The target is a peptidase from metagenomes.

Target sequence: MRGIAIKQLTECVPGGSEDYRAGYILKFNYDVDAVEQLKKLVPHTHREWHPDAHFWWVSEEYENVLTKMFGNFEALTKWQGKLL

Starting antibody Fv, numbered sequentially along each chain: VH: DVQLQESGPGLVKPSQSLSLTCSVTGYSITSGDDWSWIRQFPGNKLEWMGYIDYDGHTAFNPSLKSRFSITRDTSKNQFFLKLNSVTTEDTATYYCTRKDAFNGSFQFWGQGTSVTVSS VL: DIQLTQTTSSLSASLGDRVTISCRASQDIQIDVNWYQQKPDGTVKLLIYYTSNLGSGVPSRFTASGSGRDYSLAISNLEQEDIATYFCQQALTKPYTFGGGTKLEIK

Predicted starting complex, target first:
């Protein structure tokens, strides 16, 4: 795929890994390109796929990757609840 | 040229602790990737035991419960396993490995060290 | 845990043959599959990563493919050095798991 297409999350909340590392729980409609990008940009030890609940966890250390990949990441995590 | 070498006792008595060392040459264990222990039981079954990654985070196979830990000495470029309360079911060949940080493949393996748990 | 099944535990073939080794996962593993060769002396080498990519120094007569739950490794033009046990491994979700292995013998 040429260029980087901006993706959209269906859900994103702060949450811990199975080893209690801080990060984000993300859901998005299945998109093989988004999954491949995530795996390319986030080290294997800083991401988790959770098959029973169908979500990804990504370490907070890679928040910049999530901001670049997902157009609504900041709206779901940083601006939620602001009354401006 | 990356090389990994396991060392430690080949025989451990039941209820004691197993300690093994992986010595790494040709790449710093803090530069990238993660550093894993895998064991192979009699009958060839392979089991991923856990890793310590380049920034010191660990993860373990739940099958080992709280018996297992991985530590490192970055000044010696070594990482270690400790397995407590061993039984004869822990008899296996133990491998240390370097796992690729992005694709999750075990790229480099030590030669393996045989450990027997017996009275 | 994701179980990987290699239904063929051993197979026998002749020099120059082509063989295929299968690996089936208990659930979709999103092409996150690696293959390893273990020689009789116990040494282990990465053959294939991420379903179909050759590891460093691996001859092109090794190929692999798959999707979803079903993956395979093929070896063409079998050589004596290919006597080994072959394992698949999933890297999608912890605990990372391996297939039971397929032992290849040359007759």
């Amino acid at each position: 795929m040429r260029g980087i297409a901006i993706k959209q999350l269906t859900e994103c909340v702060p949450g811990g890994s199975e080893d209690y590392r801080a990060g984000y729980i993300l859901k998005f409609n299945y998109d093989v390109d988004a999954v491949e990008q995530l795996k390319k940009l986030v080290p294997h030890t800083h991401r988790e796929w959770h098959p029973d609940a169908h979500f990804w966890w990504v370490s907070e250390e890679y928040e910049n990757v999530l901001t670049k990949m997902f157009g609504n990441f900041e709206a779901l995590t940083k601006w939620q609840g602001k009354l401006l | 040229d990356v090389q990994l070498q396991e060392s430690g006792p080949g025989l451990v008595k039941p209820s004691q602790s197993l300690s093994l060392t992986c010595s790494v040459t040709g790449y710093s264990i803090t530069s990238g990737d993660d550093w894993s222990w895998i064991r192979q039981f009699p009958g060839n079954k392979l089991e991923w035991m856990g890793y310590i990654d380049y920034d010191g985070h660990t993860a373990f196979n739940p099958s080992l419960k709280s018996r297992f830990s991985i530590t490192r000495d970055t000044s010696k470029n070594q990482f270690f396993l400790k397995l407590n309360s061993v039984t004869t079911e822990d008899t296996a060949t133990y491998y240390c490995t370097r796992k690729d940080a992005f694709n999750g493949s075990f790229q480099f393996w030590g030669q393996g060290t045989s450990v027997t748990v017996s009275s | 845990d994701i179980q990987l099944t290699q239904t063929t535990s051993s197979l026998s073939a002749s020099l120059g043959d082509r063989v295929t080794i299968s690996c089936r996962a208990s659930q979709d593993i999103q092409i996150d599959v690696n293959w390893y060769q273990q020689k009789p002396d116990g040494t282990v080498k990465l053959l294939i990563y991420y379903t179909s990519n050759l590891g460093s120094g691996v001859p092109s007569r090794f190929t692999a493919s798959g999707s979803g739950r079903d993956y395979s490794l093929a070896i063409s033009n079998l050589e004596q050095e290919d006597i080994a046990t072959y394992f698949c491994q999933q890297a999608l979700t912890k605990p990372y798991t391996f297939g039971g292995g397929t032992k290849l013998e040359i007759k």

All structures and outcomes here are computed predictions, and none has been measured.

With heavy-chain D55S and Q107A and light-chain K94R, the binder may well bind less avidly than the starting reference, by prediction. In the reference, heavy-chain D55 lies near the like-charged target E61, heavy-chain Q107 has no lasting contact, and light-chain K94 in CDR-L3 forms salt bridges with target D19 and E48. Serine should ease the repulsion and arginine keeps the positive charge, but the design cannot be placed reliably on the target, so the loss is unexplained.

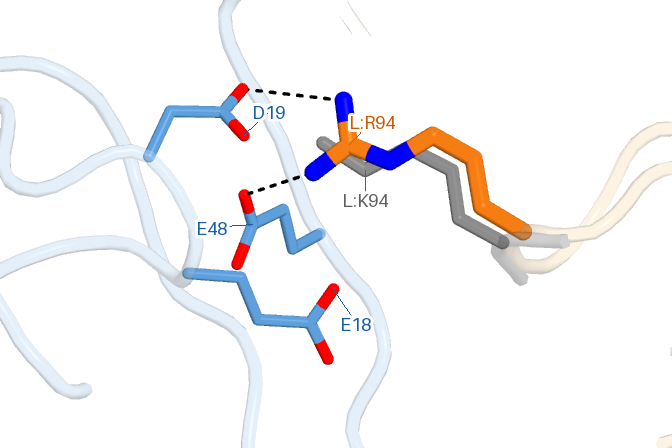
Light-chain K94R near target E18, D19 and E48, with the old side chain gray, the new one orange and target residues blue. Only one of the repeated predictions is pictured each time, with dashes for its possible hydrogen bonds; the discussion ignores those that don't recur across predictions.

With heavy-chain F102Y and light-chain I29L and K94R in place, the binder is predicted to underperform the reference. Heavy-chain F102 in CDR-H3 rests against target K40, V42 and P43 and makes a backbone hydrogen bond to target R47. Light-chain I29 has no stable contact. All three mutations are conservative, and without a dependable pose the contacts do not identify a cause.

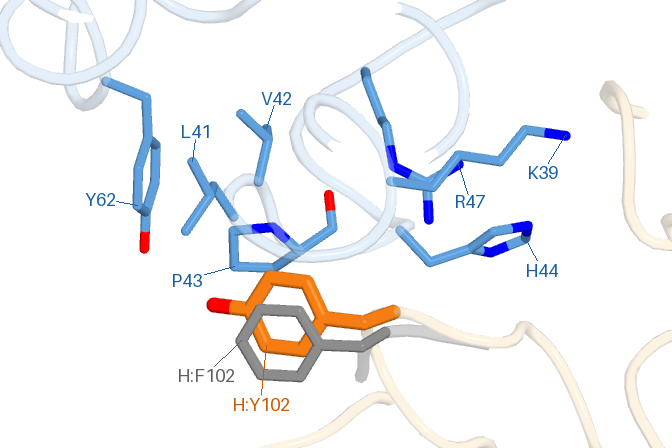
Heavy-chain F102Y overlaid on the reference pose, near target L41, V42, P43 and R47.

Heavy-chain D53R and A59R with light-chain L92R: predicted binding deteriorates sharply against the reference. In CDR-H2, heavy-chain D53 hydrogen-bonds to target T45 and heavy-chain A59 grazes target D19, while light-chain L92 lies against target W49. The new pose is unresolved. Three long cations may be hard to accommodate at a site already carrying target R21, K39 and R47.

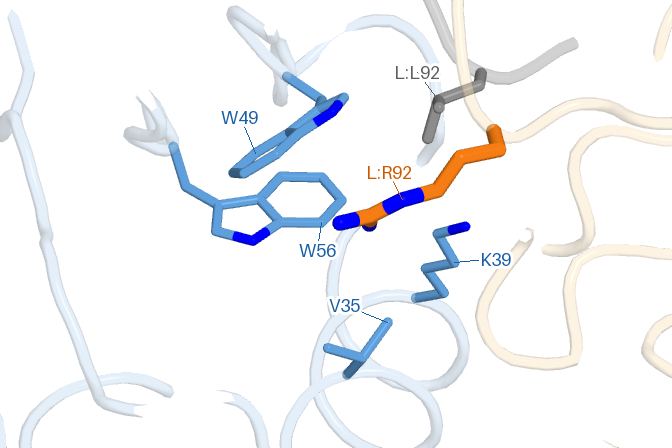
Light-chain L92R beside target V35, K39, W49 and W56.

If you make heavy-chain Y54M and A101N and light-chain Q30R, predicted binding goes down. Heavy-chain Y54 leans on target H46 and hydrogen-bonds to target Y62, and methionine has neither its ring nor its hydroxyl. Heavy-chain A101 bonds backbone to backbone with target H44, and light-chain Q30 brushes the surface around target K39 and W49. No trustworthy pose shows which mutation matters.

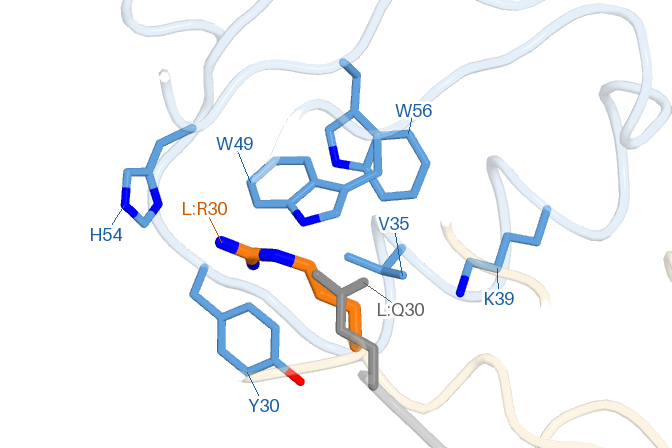
Light-chain Q30R with target V35, K39, W49 and W56 nearby.

The next mutations are heavy-chain D55S, F102L and G104S, and the modelled hold on the target is looser. Leucine stays hydrophobic but gives up the flat ring that lies along target K40, V42 and P43. Serine adds a side chain where heavy-chain G104 just reaches target H44. Either could disturb CDR-H3, though the new contacts are too uncertain to tell.

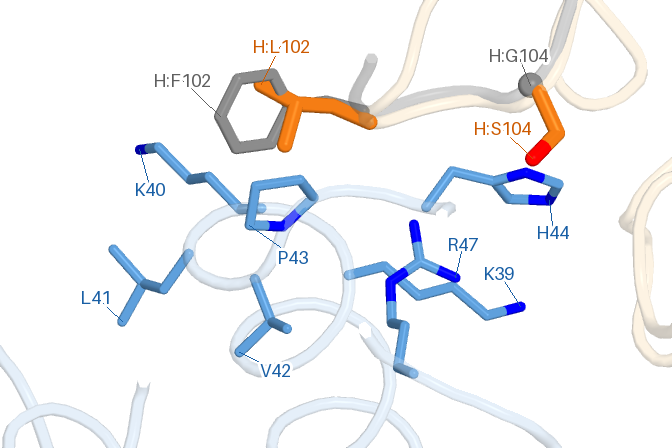
Heavy-chain F102L and G104S overlaid on the reference pose, near target K40, V42, P43 and H44.

If heavy-chain D34E, D55S and A101P are introduced, binding is expected to weaken. Heavy-chain D34 in CDR-H1 sits against target T45, and glutamate pushes its charge farther out. Proline removes the backbone NH and restricts the loop where heavy-chain A101 bonds to target H44. Both are plausible costs, but the design has no settled pose to confirm them.

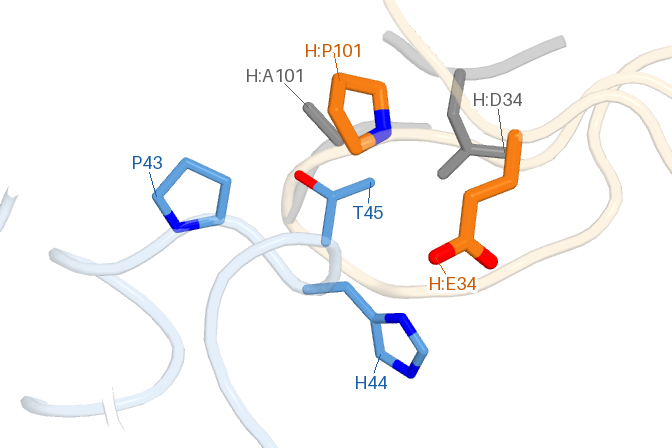
Heavy-chain A101P and D34E around target P43, H44 and T45.

With heavy-chain K99S and F102Y and light-chain K94R, the prediction is that the binder may well bind far more avidly. Heavy-chain Y102 keeps the phenylalanine's contacts, adding packing against target L41 and a backbone-to-backbone hydrogen bond with target H44. Heavy-chain S99 gives up the lysine's hydrogen bond to that histidine, but heavy-chain D34 now bonds to it, and heavy-chain D34 and Y51 both pack against it. Light-chain R94 keeps the salt bridge to target E48 and loses the one to D19. Also lost are the packing of heavy-chain Y54 on target H46 and the backbone bond from light-chain A91 to target H44.

F102Y and K94R fare worse in the earlier design with light-chain I29L, so context matters. Shortening heavy-chain K99 may let target H44 settle among new partners, although no design tests this alone. All three mutations carry forward as the new reference.

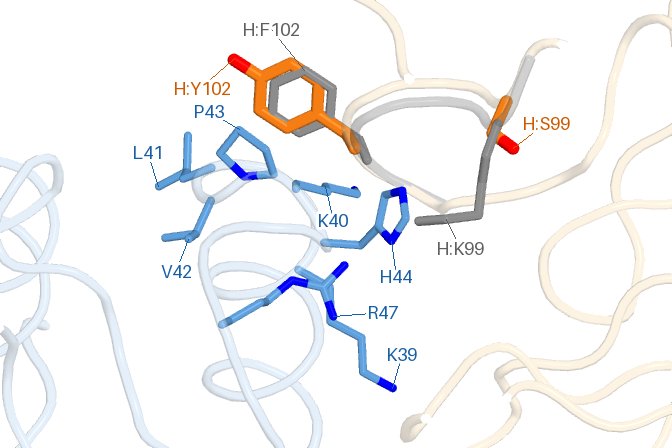
Heavy-chain F102Y and K99S beside target K40, L41, V42, P43, H44 and R47.

With heavy-chain D34E and light-chain L92F and T93N in place, the binder is computed to fall far short of the new reference. Heavy-chain D34 holds target H44 by a hydrogen bond that a longer acid might misalign. Light-chain L92 packs against target W49, and light-chain T93 bonds to that residue's backbone. Each mutation keeps the general chemistry but alters shape, which suggests a problem of fit, though no reliable pose emerges.

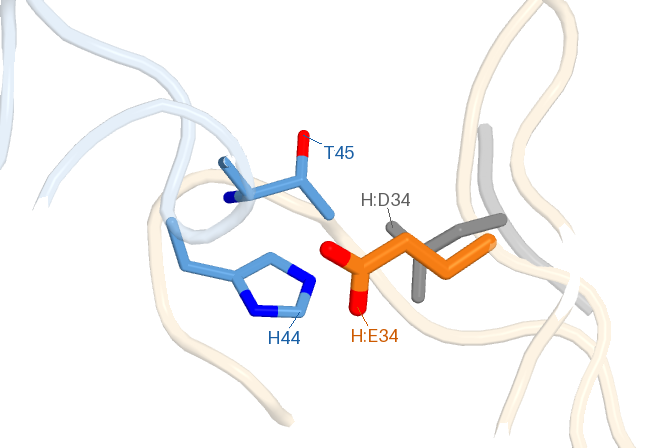
Heavy-chain D34E overlaid on the reference pose, next to target H44 and T45.

Heavy-chain Y51S and Y102E with light-chain Y96L: modelled binding deteriorates greatly versus the reference. Heavy-chain Y51 covers target H44 and T45, heavy-chain Y102 covers target K40 through P43, and light-chain Y96 both touches and hydrogen-bonds to target H44. The replacements cannot be located with confidence, but removing three rings probably strips much of the packing around this target loop.

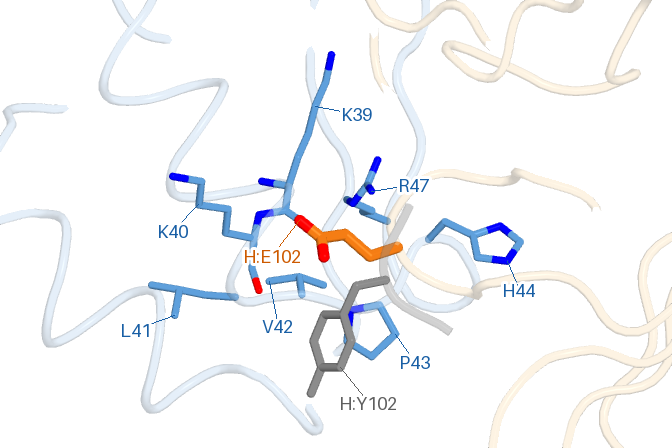
Heavy-chain Y102E overlaid on the reference pose, along target K39 through H44.

If you make heavy-chain D55S, S99L and A101P, computed binding drops steeply. In the reference, heavy-chain D55 only skims target H46, and heavy-chain S99 has no persistent contact. Leucine restores bulk at position 99, and proline again alters a backbone that bonds to target H44. Crowding or loop distortion is possible, but the pose is undetermined.

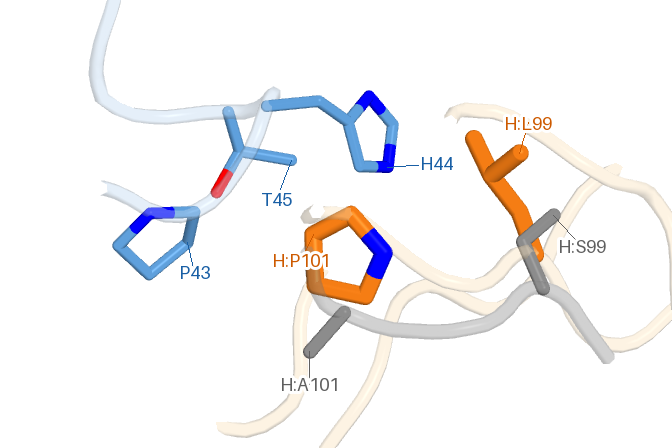
Heavy-chain A101P and S99L overlaid on the reference pose, near target P43, H44 and T45.

The mutations are now heavy-chain Y102K and light-chain I31V and Y96R, and the predicted hold is looser. Heavy-chain K102 retains the backbone bonds to target H44 and R47 but packs only against P43, losing K40, L41 and V42. Light-chain R96 still hydrogen-bonds to target H44 without packing on it, and light-chain V31 loses a faint touch on target E36. Heavy-chain Y51 also leaves target H44, and light-chain T93 loses its bond to target W49. The flexible cations seem to preserve hydrogen bonds without replacing the rings' surface.

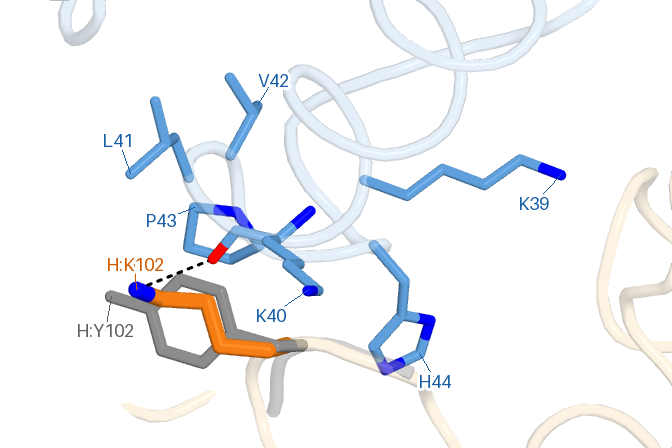
Heavy-chain Y102K beside target K40, L41, V42, P43 and H44.

If heavy-chain Y102L and light-chain Y50Q and T93E are introduced, binding is expected to weaken greatly. Light-chain Y50 in CDR-L2 lies against target helix residues E36 and K39, so this design removes two rings from adjoining parts of the site. It also replaces the threonine that bonds to the backbone of target W49. Lost aromatic packing is a reasonable inference, with no firm pose to check it against.

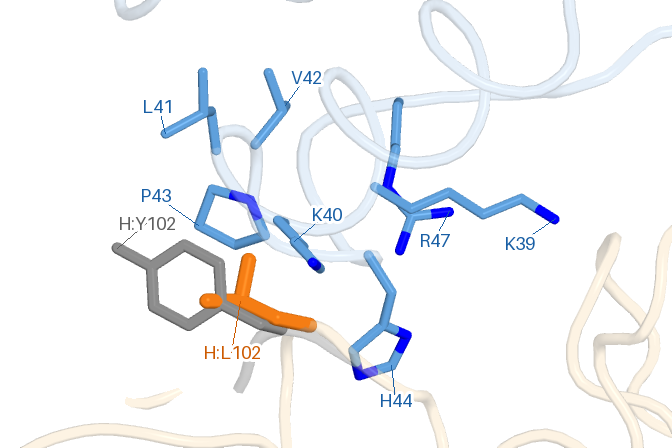
Heavy-chain Y102L overlaid on the reference pose, near target K40, L41, V42 and P43.

With heavy-chain D55S and G104L and light-chain L92F, the modelled binder may well bind far less avidly. Leucine adds bulk where heavy-chain G104 grazes target H44, and phenylalanine enlarges the side chain against target W49. The design finds no convincing placement. Both positions may have little spare room, since the other designs enlarging them also lose ground.

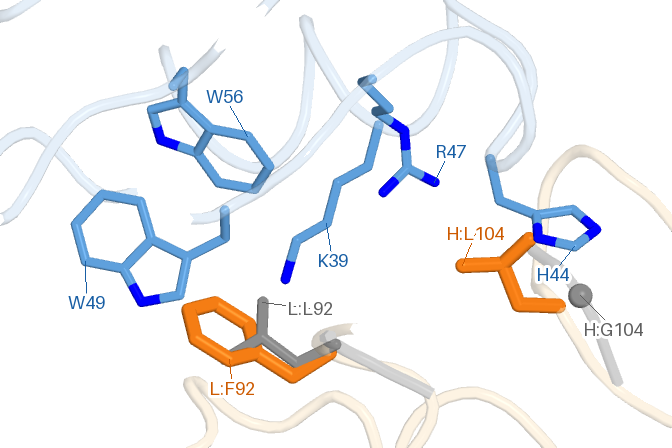
Light-chain L92F and heavy-chain G104L overlaid on the reference pose, near target H44, W49 and W56.

With heavy-chain A59L and D100W and light-chain T93R in place, the binder is predicted to trail the reference by a wide margin. Heavy-chain A59 and D100 make only glancing contact with target D19 and H44, respectively, while light-chain T93 bonds to target W49. All three side chains grow, but the new pose is uncertain and the old contacts do not explain so large a loss.

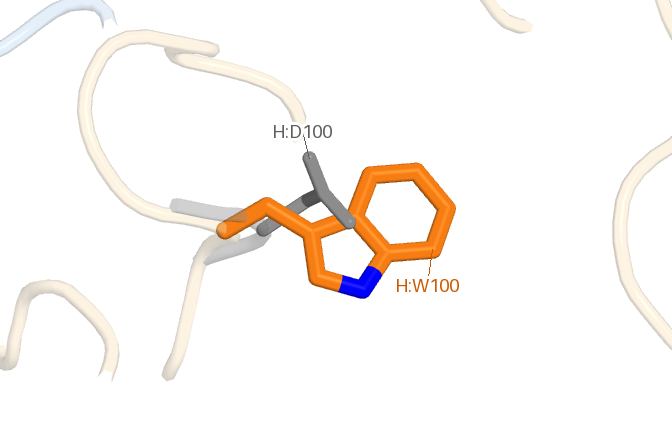
Heavy-chain D100W overlaid on the reference pose, with no target residue close enough to draw.

Heavy-chain D55S and T58K with light-chain I31G: predicted binding improves over the reference. Heavy-chain S55 and light-chain G31 give up marginal contacts with target H46 and E36, and heavy-chain K58 brushes target D19 just as threonine does. Light-chain T93 loses its bond to target W49, and light-chain R94 comes near the like-charged target R21. These contacts do not explain the gain. A less negative CDR-H2 might suit target D19 and E61, but D55S also appears in several weaker designs and cannot take the credit alone. All three mutations join the reference.

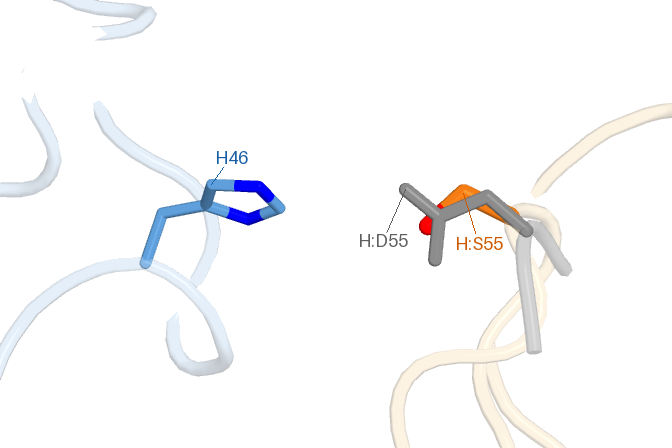
Heavy-chain D55S near target H46.

If you make heavy-chain D53E, Y54K and D100N, predicted binding stays about level, and the reference is kept. Heavy-chain E53 trades the aspartate's hydrogen bond and packing at target T45 for faint contacts with target R21, T45 and H46. Heavy-chain K54 loses the tyrosine's slight touch on target H46 and Y62, while heavy-chain N100 still grazes target H44. The bond to T45 may be dispensable, or another mutation may offset its loss.

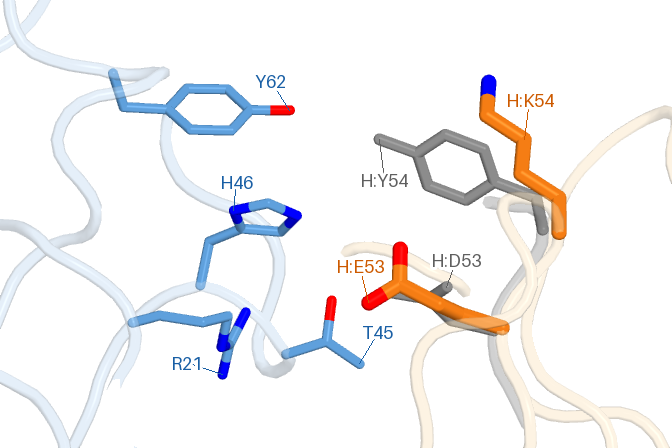
Heavy-chain D53E and Y54K near target R21, T45, H46 and Y62.

The best design carries heavy-chain D55S, T58K, K99S and F102Y and light-chain I31G and K94R. It is predicted to bind far better than the start, with moderate confidence in the modelled interface.

Final sequence: VH: DVQLQESGPGLVKPSQSLSLTCSVTGYSITSGDDWSWIRQFPGNKLEWMGYIDYSGHKAFNPSLKSRFSITRDTSKNQFFLKLNSVTTEDTATYYCTRSDAYNGSFQFWGQGTSVTVSS VL: DIQLTQTTSSLSASLGDRVTISCRASQDIQGDVNWYQQKPDGTVKLLIYYTSNLGSGVPSRFTASGSGRDYSLAISNLEQEDIATYFCQQALTRPYTFGGGTKLEIK

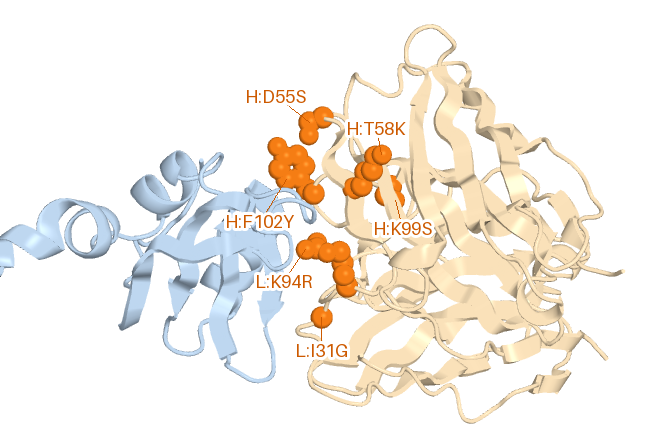
The final complex, with the target pale blue, the binder pale orange and side chains that differ from the start as orange spheres.

The predictions favor a binder that surrounds target H44 and the stretch from K40 to T45 with aromatic rings and short polar contacts. Heavy-chain Y102 covers target K40 through P43, heavy-chain Y51 and light-chain Y96 pack against the histidine, and heavy-chain D34 and the backbone at heavy-chain 101 and 102 hydrogen-bond to it. Small residues at heavy-chain 99, 101 and 104 accompany the best results.

Around this center, they favor light-chain Q30, D32 and Y50 to give target K39 hydrogen bonds, an opposite charge and a ring. Light-chain L92 and T93 supply compact packing on target W49, a cation at light-chain 94 pairs with target E48, and heavy-chain H57 bonds to target D19 and R21.

They disfavor designs that remove the central rings, lengthen heavy-chain D34, put proline at heavy-chain 101, or enlarge heavy-chain 104 or light-chain 92 and 93. Heavy-chain 53 to 55 appear more tolerant. Because every design combines mutations, each single-position preference remains an inference.